# Mutating an antibody Fv against a NifU C-terminal domain protein

The target was a eukaryotic NIF system FeS cluster assembly NifU C-terminal domain-containing protein, possibly represented here by a single domain. Its binding site lay on helices that mixed charged, polar and hydrophobic side chains.

Target sequence: MFALQDDSETVAMIKELLETRIRPTVQEDGGDIEYRGFDEETGVVKLKMQGSCSGCPSSSVTLKSGIQNMLMHYVPEVTGVEQELDDEIQQPVNFHC

Starting antibody Fv: VH: QVQLQESGPGLVKPSETLSLTCTVSGFDISGWDHHWVRQAPGKGLEWLGVILFDESTTYNTPFTSRLTISVDTSKNQFSLKLSSVTAADTAVYYCAREALNYLQHWGQGTLVTVSS VL: EIVLTQSPDFQSVTPKEKVTITCRASQSVDKMLHWYQQKPDQSPKLLIKHISALDKGIPSRFSGSGSGTDFTLTINSLEAEDAATYYCQQSSSLPSTFGQGTKLEIK

The two are predicted to dock like this:
Amino acid sequence: MFALQDDSETVAMIKELLETRIRPTVQEDGGDIEYRGFDEETGVVKLKMQGSCSGCPSSSVTLKSGIQNMLMHYVPEVTGVEQELDDEIQQPVNFHC
Amino acid sequence: QVQLQESGPGLVKPSETLSLTCTVSGFDISGWDHHWVRQAPGKGLEWLGVILFDESTTYNTPFTSRLTISVDTSKNQFSLKLSSVTAADTAVYYCAREALNYLQHWGQGTLVTVSS
Amino acid sequence: EIVLTQSPDFQSVTPKEKVTITCRASQSVDKMLHWYQQKPDQSPKLLIKHISALDKGIPSRFSGSGSGTDFTLTINSLEAEDAATYYCQQSSSLPSTFGQGTKLEIK
């Protein structure tokens, strides 16, 4: 019996880069991220981004541009990153930290 | 704990090759992008170049003919060679590891003096 | 090549005062603008990445702001330990570049 991988080659590359490089960097900064999907037609990666600051935009949210730039550089099919909100967090509000 | 340490000769003669090694610990060098930056005495920071995790390199424009950055993954080291040095190459040389486009971890720096 | 110009080059300041350092880029650097602190005889230390995100362990008296080509580092109540040289860096395009530095001294 064989276990089949249900990720495409592109998604596998995205997940590997997220786990081996991006997530350790974000965790070193006090945040975290989780892969939430990839739209193969638009090239958009969806990430759940978390930080260490209660009630403020997370440090991983402020790192979004760096994460997007790294993914686009190493995975040509990627065109952008979208943040997906945590189900336990209320609607986004404007905060200043 | 992530650490970077520069090593190499502190004195180099004009026209010779400056050769430095950065030894890293606390992470596997092969997964990251690595930079060299220098600082002439009393001057600002000057970016020299980067080696990406795929070992491709980009060098600052004045150095494209003289600079080589390389990696030895088996030793967890990356290196800088700058040929045909002059007194203008006297500086403290830093190695650094990039995170998300910023230089998170720096070595302590090593002074290299170019003098007859 | 993107040139970063800092202002001022040098500032002598009194403790507890607010200090503002500017960095102006010759073209847009998007959000790829970072700030470093360097004390005498030490390596540079990352303070702020991506314009405004404080690095872990950096005191909250430091803040960054700006967009596009104009950026500001603010120290909201200067401490004596903040005497250092400060550099902005862009990583939007290669070659990466640094500003010329701003030296802060305590009066």
């Amino acid at each position: 019996m064989f276990a089949l991988q249900d990720d495409s080659e592109t998604v596998a590359m995205i997940k590997e880069l997220l786990e081996t490089r991006i997530r350790p960097t974000v965790q070193e900064d006090g945040g975290d991220i989780e892969y939430r999907g990839f739209d193969e037609e638009t090239g958009v990666v969806k990430l759940k981004m978390q930080g260490s600051c209660s009630g403020c935009p997370s440090s991983s949210v402020t790192l979004k541009s760096g994460i997007q730039n790294m993914l686009m550089h190493y995975v040509p099919e990627v065109t952008g990153v979208e943040q997906e909100l945590d189900d336990e967090i209320q609607q986004p509000v404007n905060f200043h930290c | 704990q992530v650490q970077l340490q520069e090593s190499g000769p502190g004195l180099v003669k004009p026209s010779e090759t400056l050769s430095l090694t950065c030894t890293v610990s606390g992470f596997d060098i092969s997964g990251w992008d690595h930079h060299w930056v220098r600082q002439a005495p009393g001057k600002g920071l000057e970016w020299l170049g980067v080696i990406l995790f795929d070992e491709s390199t980009t060098y600052n424009t004045p150095f494209t003919s003289r600079l080589t950055i390389s990696v030895d993954t088996s030793k967890n080291q990356f290196s800088l060679k700058l040929s045909s040095v002059t007194a203008a190459d006297t500086a403290v040389y830093y190695c650094a590891r990039e995170a998300l486009n910023y230089l998170q971890h720096w070595g302590q720096g090593t002074l290299v003096t170019v003098s007859s | 090549e993107i040139v970063l110009t800092q202002s001022p080059d040098f500032q002598s300041v009194t403790p507890k005062e607010k200090v503002t350092i500017t960095c102006r880029a010759s073209q847009s650097v998007d959000k790829m603008l970072h700030w470093y602190q360097q004390k005498p005889d030490q390596s540079p230390k990352l303070l702020i990445k991506h314009i405004s995100a404080l690095d872990k362990g950096i005191p909250s008296r430091f803040s960054g702001s700006g967009s596009g080509t104009d950026f500001t580092l603010t120290i909201n109540s200067l401490e004596a330990e903040d005497a250092a040289t400060y550099y902005c860096q862009q990583s939007s395009s290669l070659p990466s570049t640094f500003g010329q530095g701003t030296k802060l001294e305590i009066k």

Numbering is sequential along each chain rather than by an antibody scheme. Binder residues carry the prefix VH or VL, and unprefixed residues belong to the target. All structures and outcomes came from a structure prediction model, so real binding may differ.

In the starting design, VH Leu100 of CDR-H3 rested against Thr25, Leu63, Gly66, Ile67 and Met70. Salt bridges joined VH Asp33 to Arg21, VH Arg97 to Glu28 and VL Lys49 to Asp29. Each trial applied script-chosen mutations to the best design so far and was judged against it.

## Trial 1: VH Gln104Asp

VH Gln104Asp, in CDR-H3, was expected to enhance affinity and was carried forward. The glutamine had only grazed Glu28, and the aspartate placed a like charge near it, which is normally unfavorable. However, the backbones of VH Glu98 and VH Ala99 gained hydrogen bonds to Arg21, suggesting an indirect benefit through the seating of the loop.

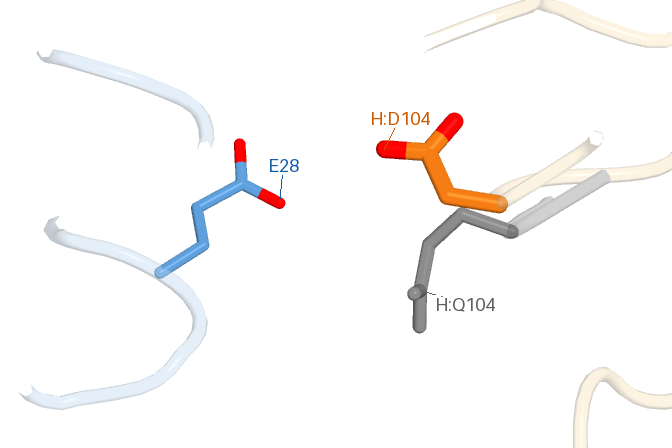
VH Gln104Asp is shown beside Glu28, with the old side chain gray, the new one orange and the target's residues blue. Only one of the repeated predictions is pictured each time, with dashes for its possible hydrogen bonds; a bond that most other predictions lack is treated as absent in the text.

## Trial 2: VH Phe53Thr

Enhanced affinity was expected from VH Phe53Thr in CDR-H2, and the mutation was kept. Phenylalanine had packed against Tyr74. Threonine preserved that packing and added a hydrogen bond from its backbone, perhaps because a smaller side chain let the main chain approach the tyrosine.

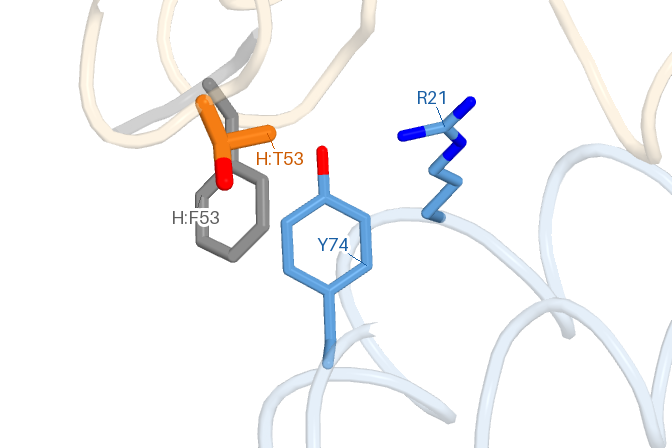
VH Phe53Thr is shown with Arg21 and Tyr74.

## Trial 3: VH Leu100Phe

The CDR-H3 mutation VH Leu100Phe was expected to reduce affinity sharply and was discarded. Leucine at this stage contacted Thr25, Gly66, Ile67 and Met70, and the larger ring also reached Ile22, Val26 and Leu63. Yet VH Glu98 lost its salt bridge to Arg21, VH Asp33 its packing on Arg21, and VH Trp32 its packing on Pro24. The extra bulk may have displaced the surrounding loops.

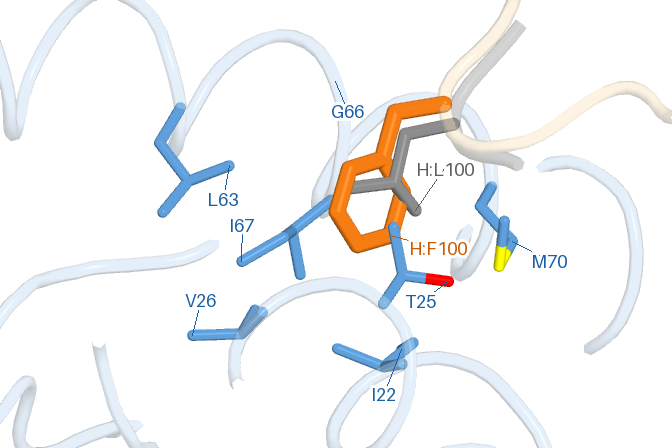
VH Leu100Phe is shown among Ile22, Thr25, Val26, Leu63, Gly66, Ile67 and Met70.

## Trial 4: VL Lys56Ser

With VL Lys56Ser in CDR-L2, predicted affinity stayed about the same, and the lysine was retained. It had lain against Asp29, whereas serine only skimmed Glu28 and Asp29. That packing apparently contributed little, despite the opposite charges.

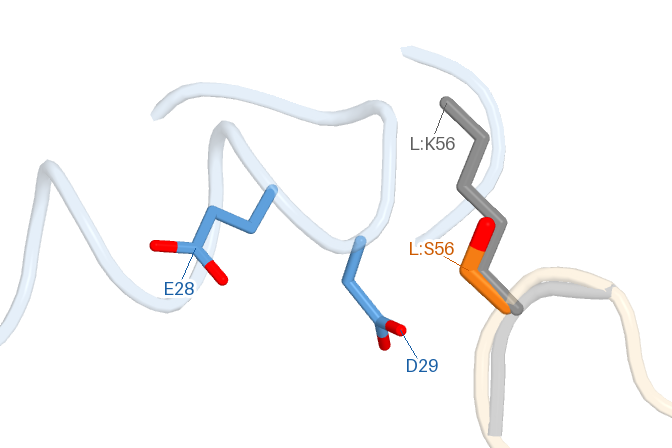
VL Lys56Ser appears beside Glu28 and Asp29.

## Trial 5: VL Leu54Trp

VL Leu54Trp, in CDR-L2, was expected to leave affinity essentially unchanged and was not adopted. Both side chains made only glancing contact with Asp29, so the large indole found no new surface to cover.

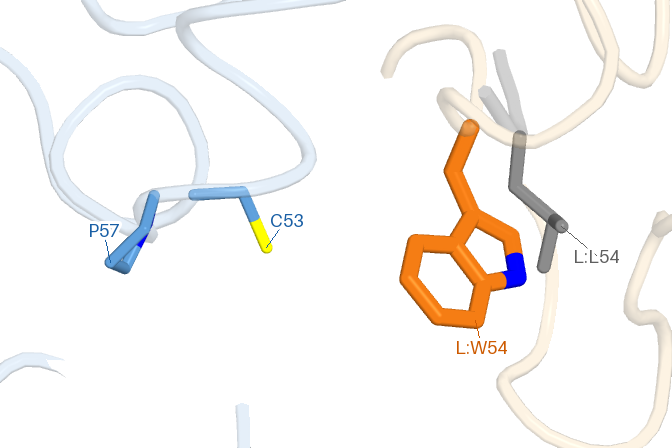
VL Leu54Trp is drawn with the target's Cys53 and Pro57.

## Trial 6: VH Leu52Glu, VH Thr53Ser and VH Asn101Tyr

Together, VH Leu52Glu and VH Thr53Ser in CDR-H2 and VH Asn101Tyr in CDR-H3 were expected to enhance affinity, and this variant became the best design so far.

VH Leu52 had scarcely reached His73 and Tyr74, whereas glutamate, a good acceptor, hydrogen bonded to His73. VH Ser53 kept the backbone bond to Tyr74 and exchanged packing for further hydrogen bonding. VH Asn101 had brushed Gly66, Asn69 and Met70, but the broad tyrosine packed against them and hydrogen bonded to the backbone of Asn69 and Met70.

Elsewhere, backbone hydrogen bonds formed from VH Gly31 to Arg21 and from VL Lys56 to Asp29, while VH Leu100 lost its packing on Gly66. No single mutation could be credited.

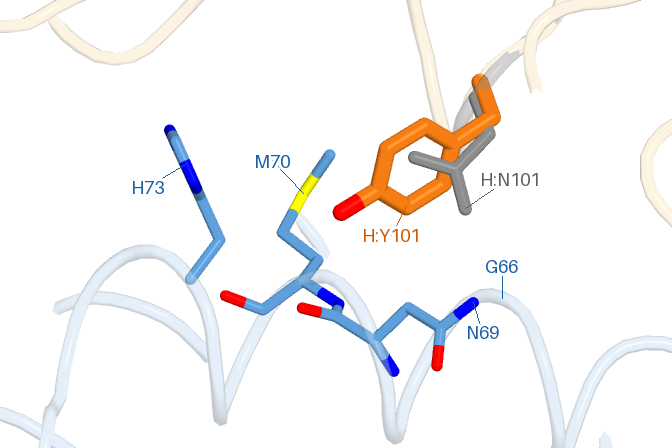
VH Asn101Tyr is shown with Gly66, Asn69, Met70 and His73.

## Trial 7: VH Glu98Tyr

A large reduction in affinity was expected from VH Glu98Tyr in CDR-H3, so glutamate stayed. It had held Arg21 through a salt bridge and a backbone hydrogen bond, whereas the neutral tyrosine hardly met the arginine. VH Trp32 also left Pro24, and VH Ser53 lost a hydrogen bond to Tyr74. New packing of VH Leu100 on Ile22 evidently did not compensate.

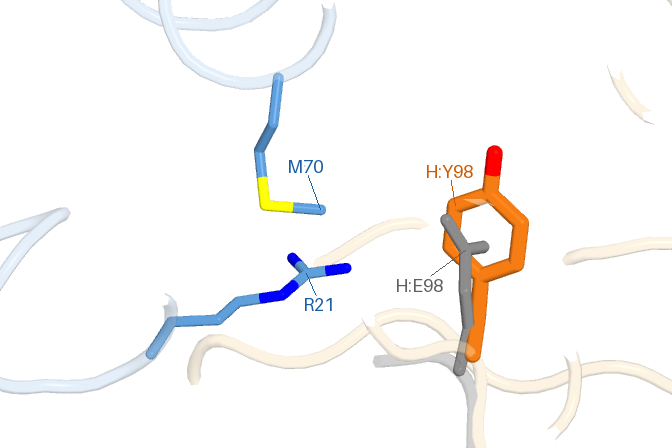
VH Glu98Tyr appears with Arg21 and Met70.

## Trial 8: VH Tyr101Pro, VL Asp30Gly and VL Ser92Leu

Combining VH Tyr101Pro in CDR-H3, VL Asp30Gly in CDR-L1 and VL Ser92Leu in CDR-L3 was expected to reduce affinity greatly, and none was kept. Proline, which constrains the backbone, gave up the tyrosine's packing and hydrogen bonds for a faint contact with Asn69. VL position 30 had no stable target contact before or after, and VL Leu92 only just reached Asn69. Among other shifts, hydrogen bonds to Arg21 and Tyr74 disappeared. Removing the tyrosine was a plausible cause, although it was not isolated.

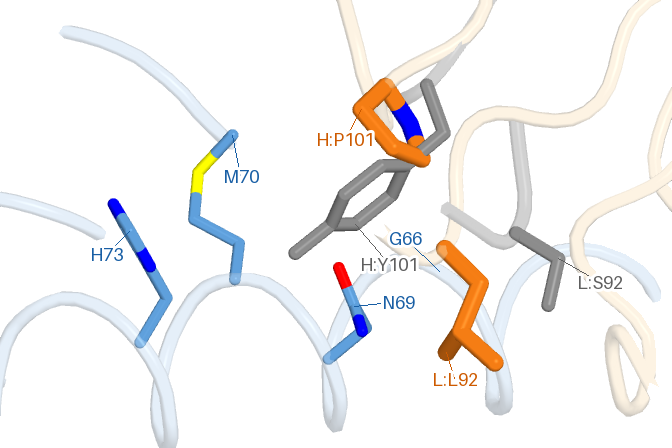
VH Tyr101Pro and VL Ser92Leu are shown with Gly66, Asn69, Met70 and His73.

## Trial 9: VL Asp55Tyr

No appreciable change in affinity was expected from VL Asp55Tyr in CDR-L2, which was set aside. Tyrosine removed a like charge near Asp29 and hydrogen bonded to Glu28. These gains may have been offset as VL Lys56 lost its hold on Asp29 and VH Gly31 its bond to Arg21.

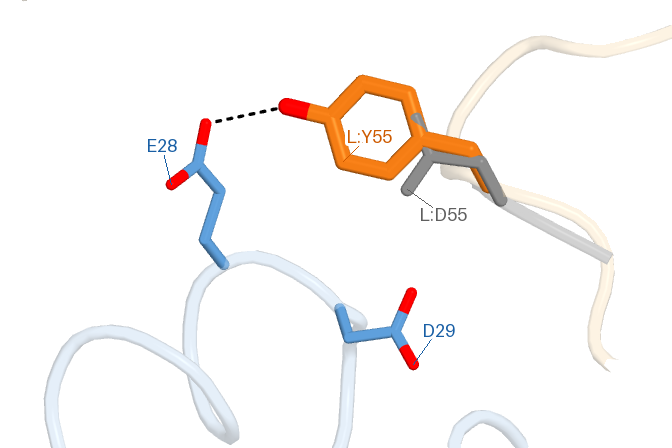
VL Asp55Tyr is drawn beside Glu28 and Asp29.

## Trial 10: VH Glu52Trp, VH Tyr101Thr and VL Met32Ser

VH Glu52Trp and VH Tyr101Thr, made with VL Met32Ser in CDR-L1, were expected to reduce affinity severely and were rejected. VH Trp52 replaced the hydrogen bond to His73 with packing, and the short VH Thr101 only grazed the surface that tyrosine had covered. VL Ser32 traded packing on Ser65 and Asn69 for a hydrogen bond to Asn69. Some packing was gained elsewhere, but contacts with Pro24, Thr25 and Glu28 were lost. The individual effects could not be separated.

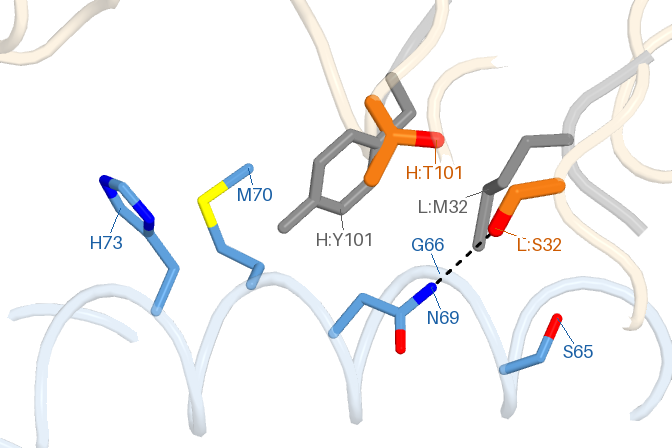
VH Tyr101Thr and VL Met32Ser appear with Ser65, Gly66, Asn69, Met70 and His73.

## Trial 11: VL Ser52Asp

Predicted affinity held roughly steady with VL Ser52Asp in CDR-L2, and serine was retained. Its marginal contact with Thr62 vanished in the variant, as did the packing of VL Ala53 there, suggesting that Thr62 mattered little.

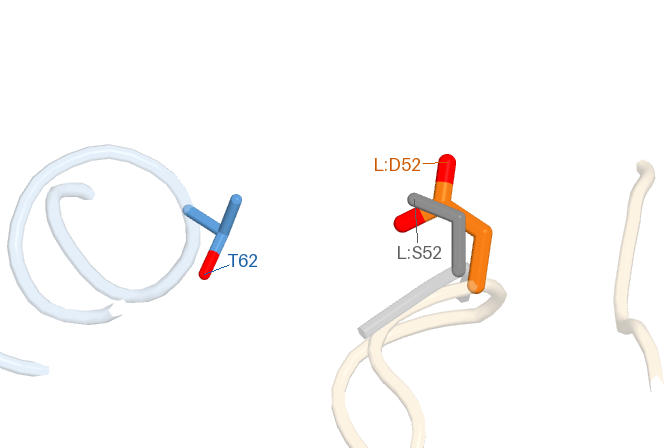
VL Ser52Asp is shown with Thr62.

## Trial 12: VH Tyr101His, VH Tyr102Thr and VL Met32Ser

Greatly reduced affinity was expected when VH Tyr101His and VH Tyr102Thr in CDR-H3 were joined by VL Met32Ser, so the best design so far stood. Previously, VH Tyr101 and VL Met32 had packed around Asn69, while VH Tyr102 lightly touched Thr25 and Leu63. The variant could not be placed reliably on the target, leaving no new contacts to interpret.

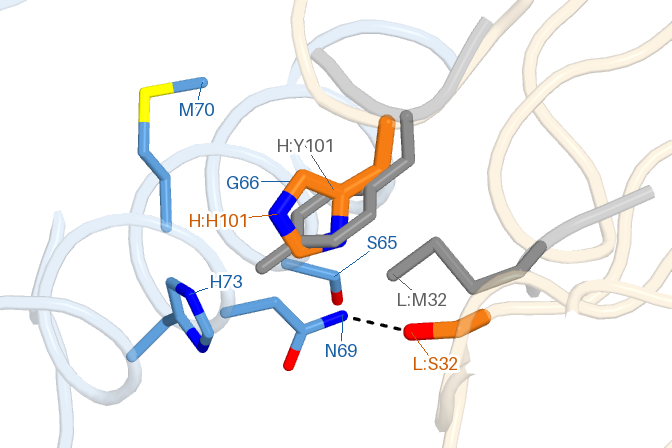
VH Tyr101His and VL Met32Ser are drawn with Ser65, Gly66, Asn69, Met70 and His73.

## Trial 13: VH Tyr102Leu

On its own, VH Tyr102Leu was expected to reduce affinity steeply and was discarded. Leucine made no lasting target contact, but the tyrosine's slight contacts with Thr25 and Leu63 hardly explained so large an effect. Although VH Glu52 gained a hydrogen bond to Tyr74, Arg21 lost its bond to VH Gly31 and its packing with VH Trp32 and VH Asp33. The tyrosine may therefore have supported the arrangement of the loops.

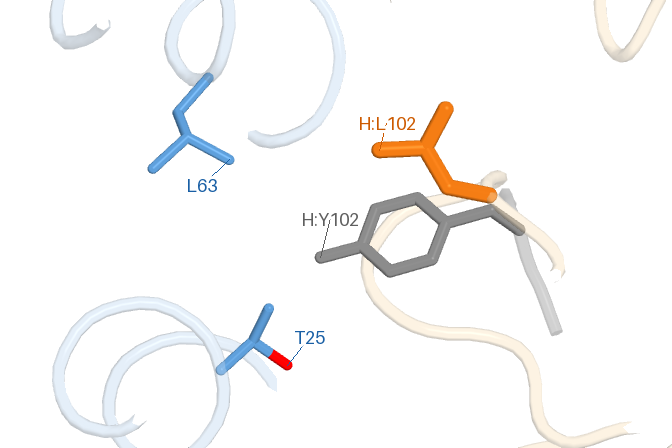
VH Tyr102Leu is shown with Thr25 and Leu63.

## Trial 14: VL Ser52Thr

VL Ser52Thr was expected to make little difference to affinity and was not carried forward. Despite its extra methyl group, threonine merely brushed Thr62, as serine had. The bond from VH Gly31 to Arg21 disappeared at no evident cost.

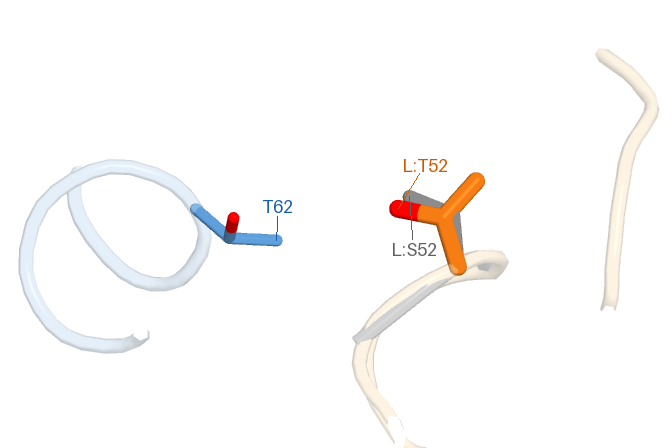
VL Ser52Thr appears beside Thr62.

## Trial 15: VL Leu54Lys

For VL Leu54Lys, expected affinity was about the same, and leucine remained. A positive charge might have paired with Asp29, but lysine touched it as faintly as leucine had and formed no salt bridge.

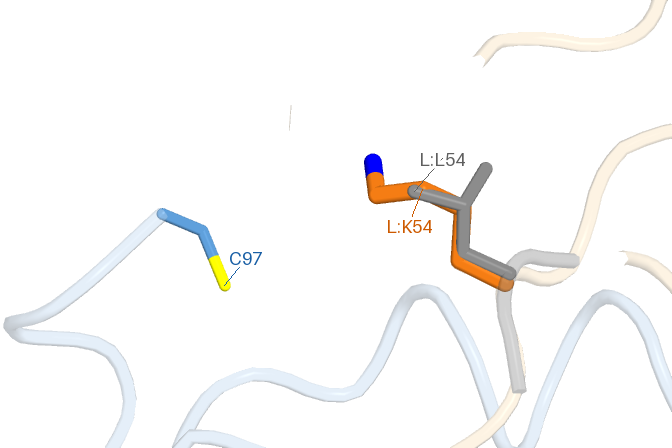
VL Leu54Lys is drawn with the target's Cys97.

## Trial 16: VH Leu100Phe

Repeated on the design from trial 6, VH Leu100Phe was again expected to reduce affinity sharply and was rejected. The ring added Ile22, Val26 and Gly66 to leucine's contacts with Thr25, Leu63, Ile67 and Met70. Only the bond from VH Gly31 to Arg21 was lost, and trial 14 had tolerated that. The contacts thus left the result unexplained, although crowding by the ring would fit both attempts.

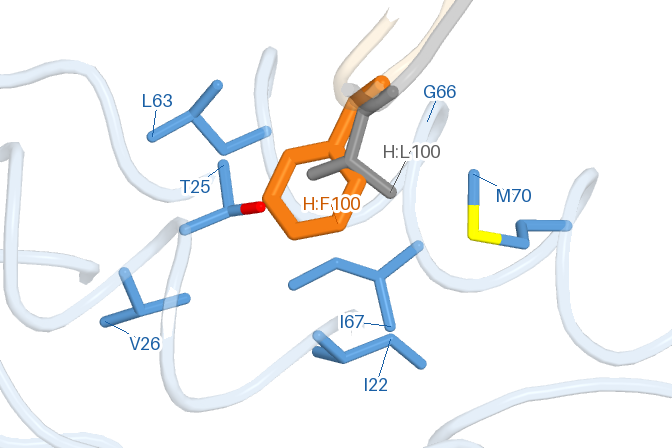
VH Leu100Phe appears among Ile22, Thr25, Val26, Leu63, Gly66, Ile67 and Met70.

## Trial 17: VH Glu98Ser

Affinity was expected to be much reduced by VH Glu98Ser, and glutamate was kept. Serine preserved neither the salt bridge nor the backbone bond to Arg21. The arginine also lost contacts with VH Gly31, VH Trp32 and VH Asp33, while gaining a hydrogen bond to VH Ser53. Since small and large neutral replacements both fared badly, the negative charge probably mattered.

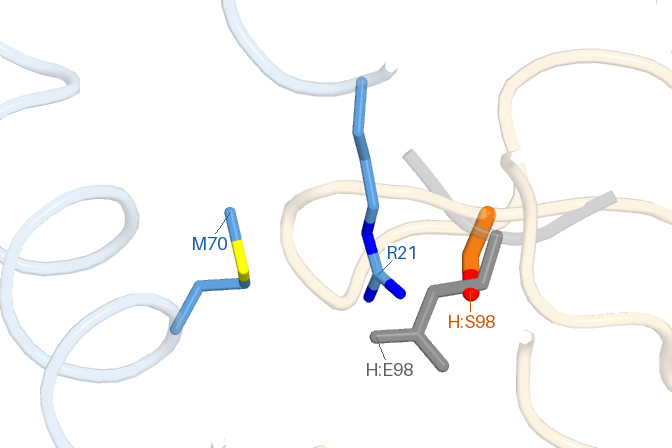
VH Glu98Ser is shown with Arg21 and Met70.

## Trial 18: VL Met32Phe

The CDR-L1 mutation VL Met32Phe was expected to leave affinity much as it was and was not adopted. Methionine had lain against Ser65 and Asn69, and phenylalanine covered Gly66 and Asn69. VH Tyr101 gained a hydrogen bond to Asn69 while VL Lys56 lost its packing on Asp29, apparently an even exchange overall.

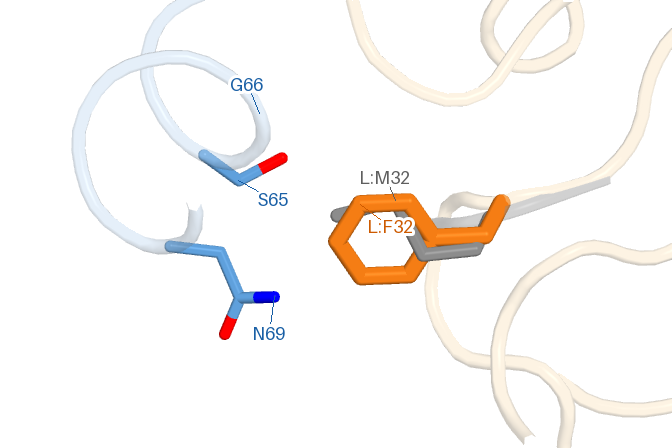
VL Met32Phe appears with Ser65, Gly66 and Asn69.

## The final design

The best design overall came from trial 6. It differed from the start by VH Leu52Glu, VH Phe53Ser, VH Asn101Tyr and VH Gln104Asp, which together were expected to enhance affinity greatly.

Final sequences: VH: QVQLQESGPGLVKPSETLSLTCTVSGFDISGWDHHWVRQAPGKGLEWLGVIESDESTTYNTPFTSRLTISVDTSKNQFSLKLSSVTAADTAVYYCAREALYYLDHWGQGTLVTVSS VL: EIVLTQSPDFQSVTPKEKVTITCRASQSVDKMLHWYQQKPDQSPKLLIKHISALDKGIPSRFSGSGSGTDFTLTINSLEAEDAATYYCQQSSSLPSTFGQGTKLEIK

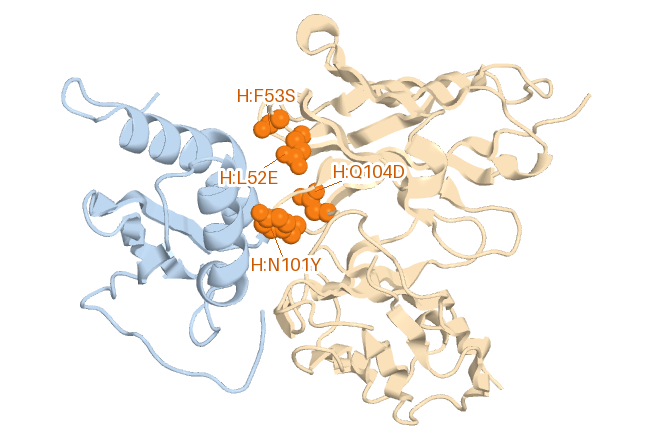
The whole final complex is shown with the target pale blue, the binder pale orange and the side chains that differ from the start as orange spheres.

## What the target wanted from a binder

The predictions favored an interface led by CDR-H3. It placed an acidic side chain at VH 98 against Arg21, leucine at VH 100 against Thr25, Leu63, Ile67 and Met70, and tyrosine at VH 101 across Gly66, Asn69 and Met70. In CDR-H2, they favored a small hydroxyl-bearing residue at VH 53 beside Tyr74 and glutamate at VH 52 beside His73, although VH 52 and VH 101 were varied only in combinations. VH Tyr102 and VH Asp104 seemed to help indirectly. The salt bridges from VH Asp33, VH Arg97 and VL Lys49 persisted but were never tested.

The changes to avoid were neutral replacements of VH Glu98, phenylalanine at VH 100 despite its wider contacts, and removal of VH Tyr102 or, probably, VH Tyr101. Single mutations at VL 32, 52, 54, 55 and 56 were tolerated but offered no clear gain in predicted affinity.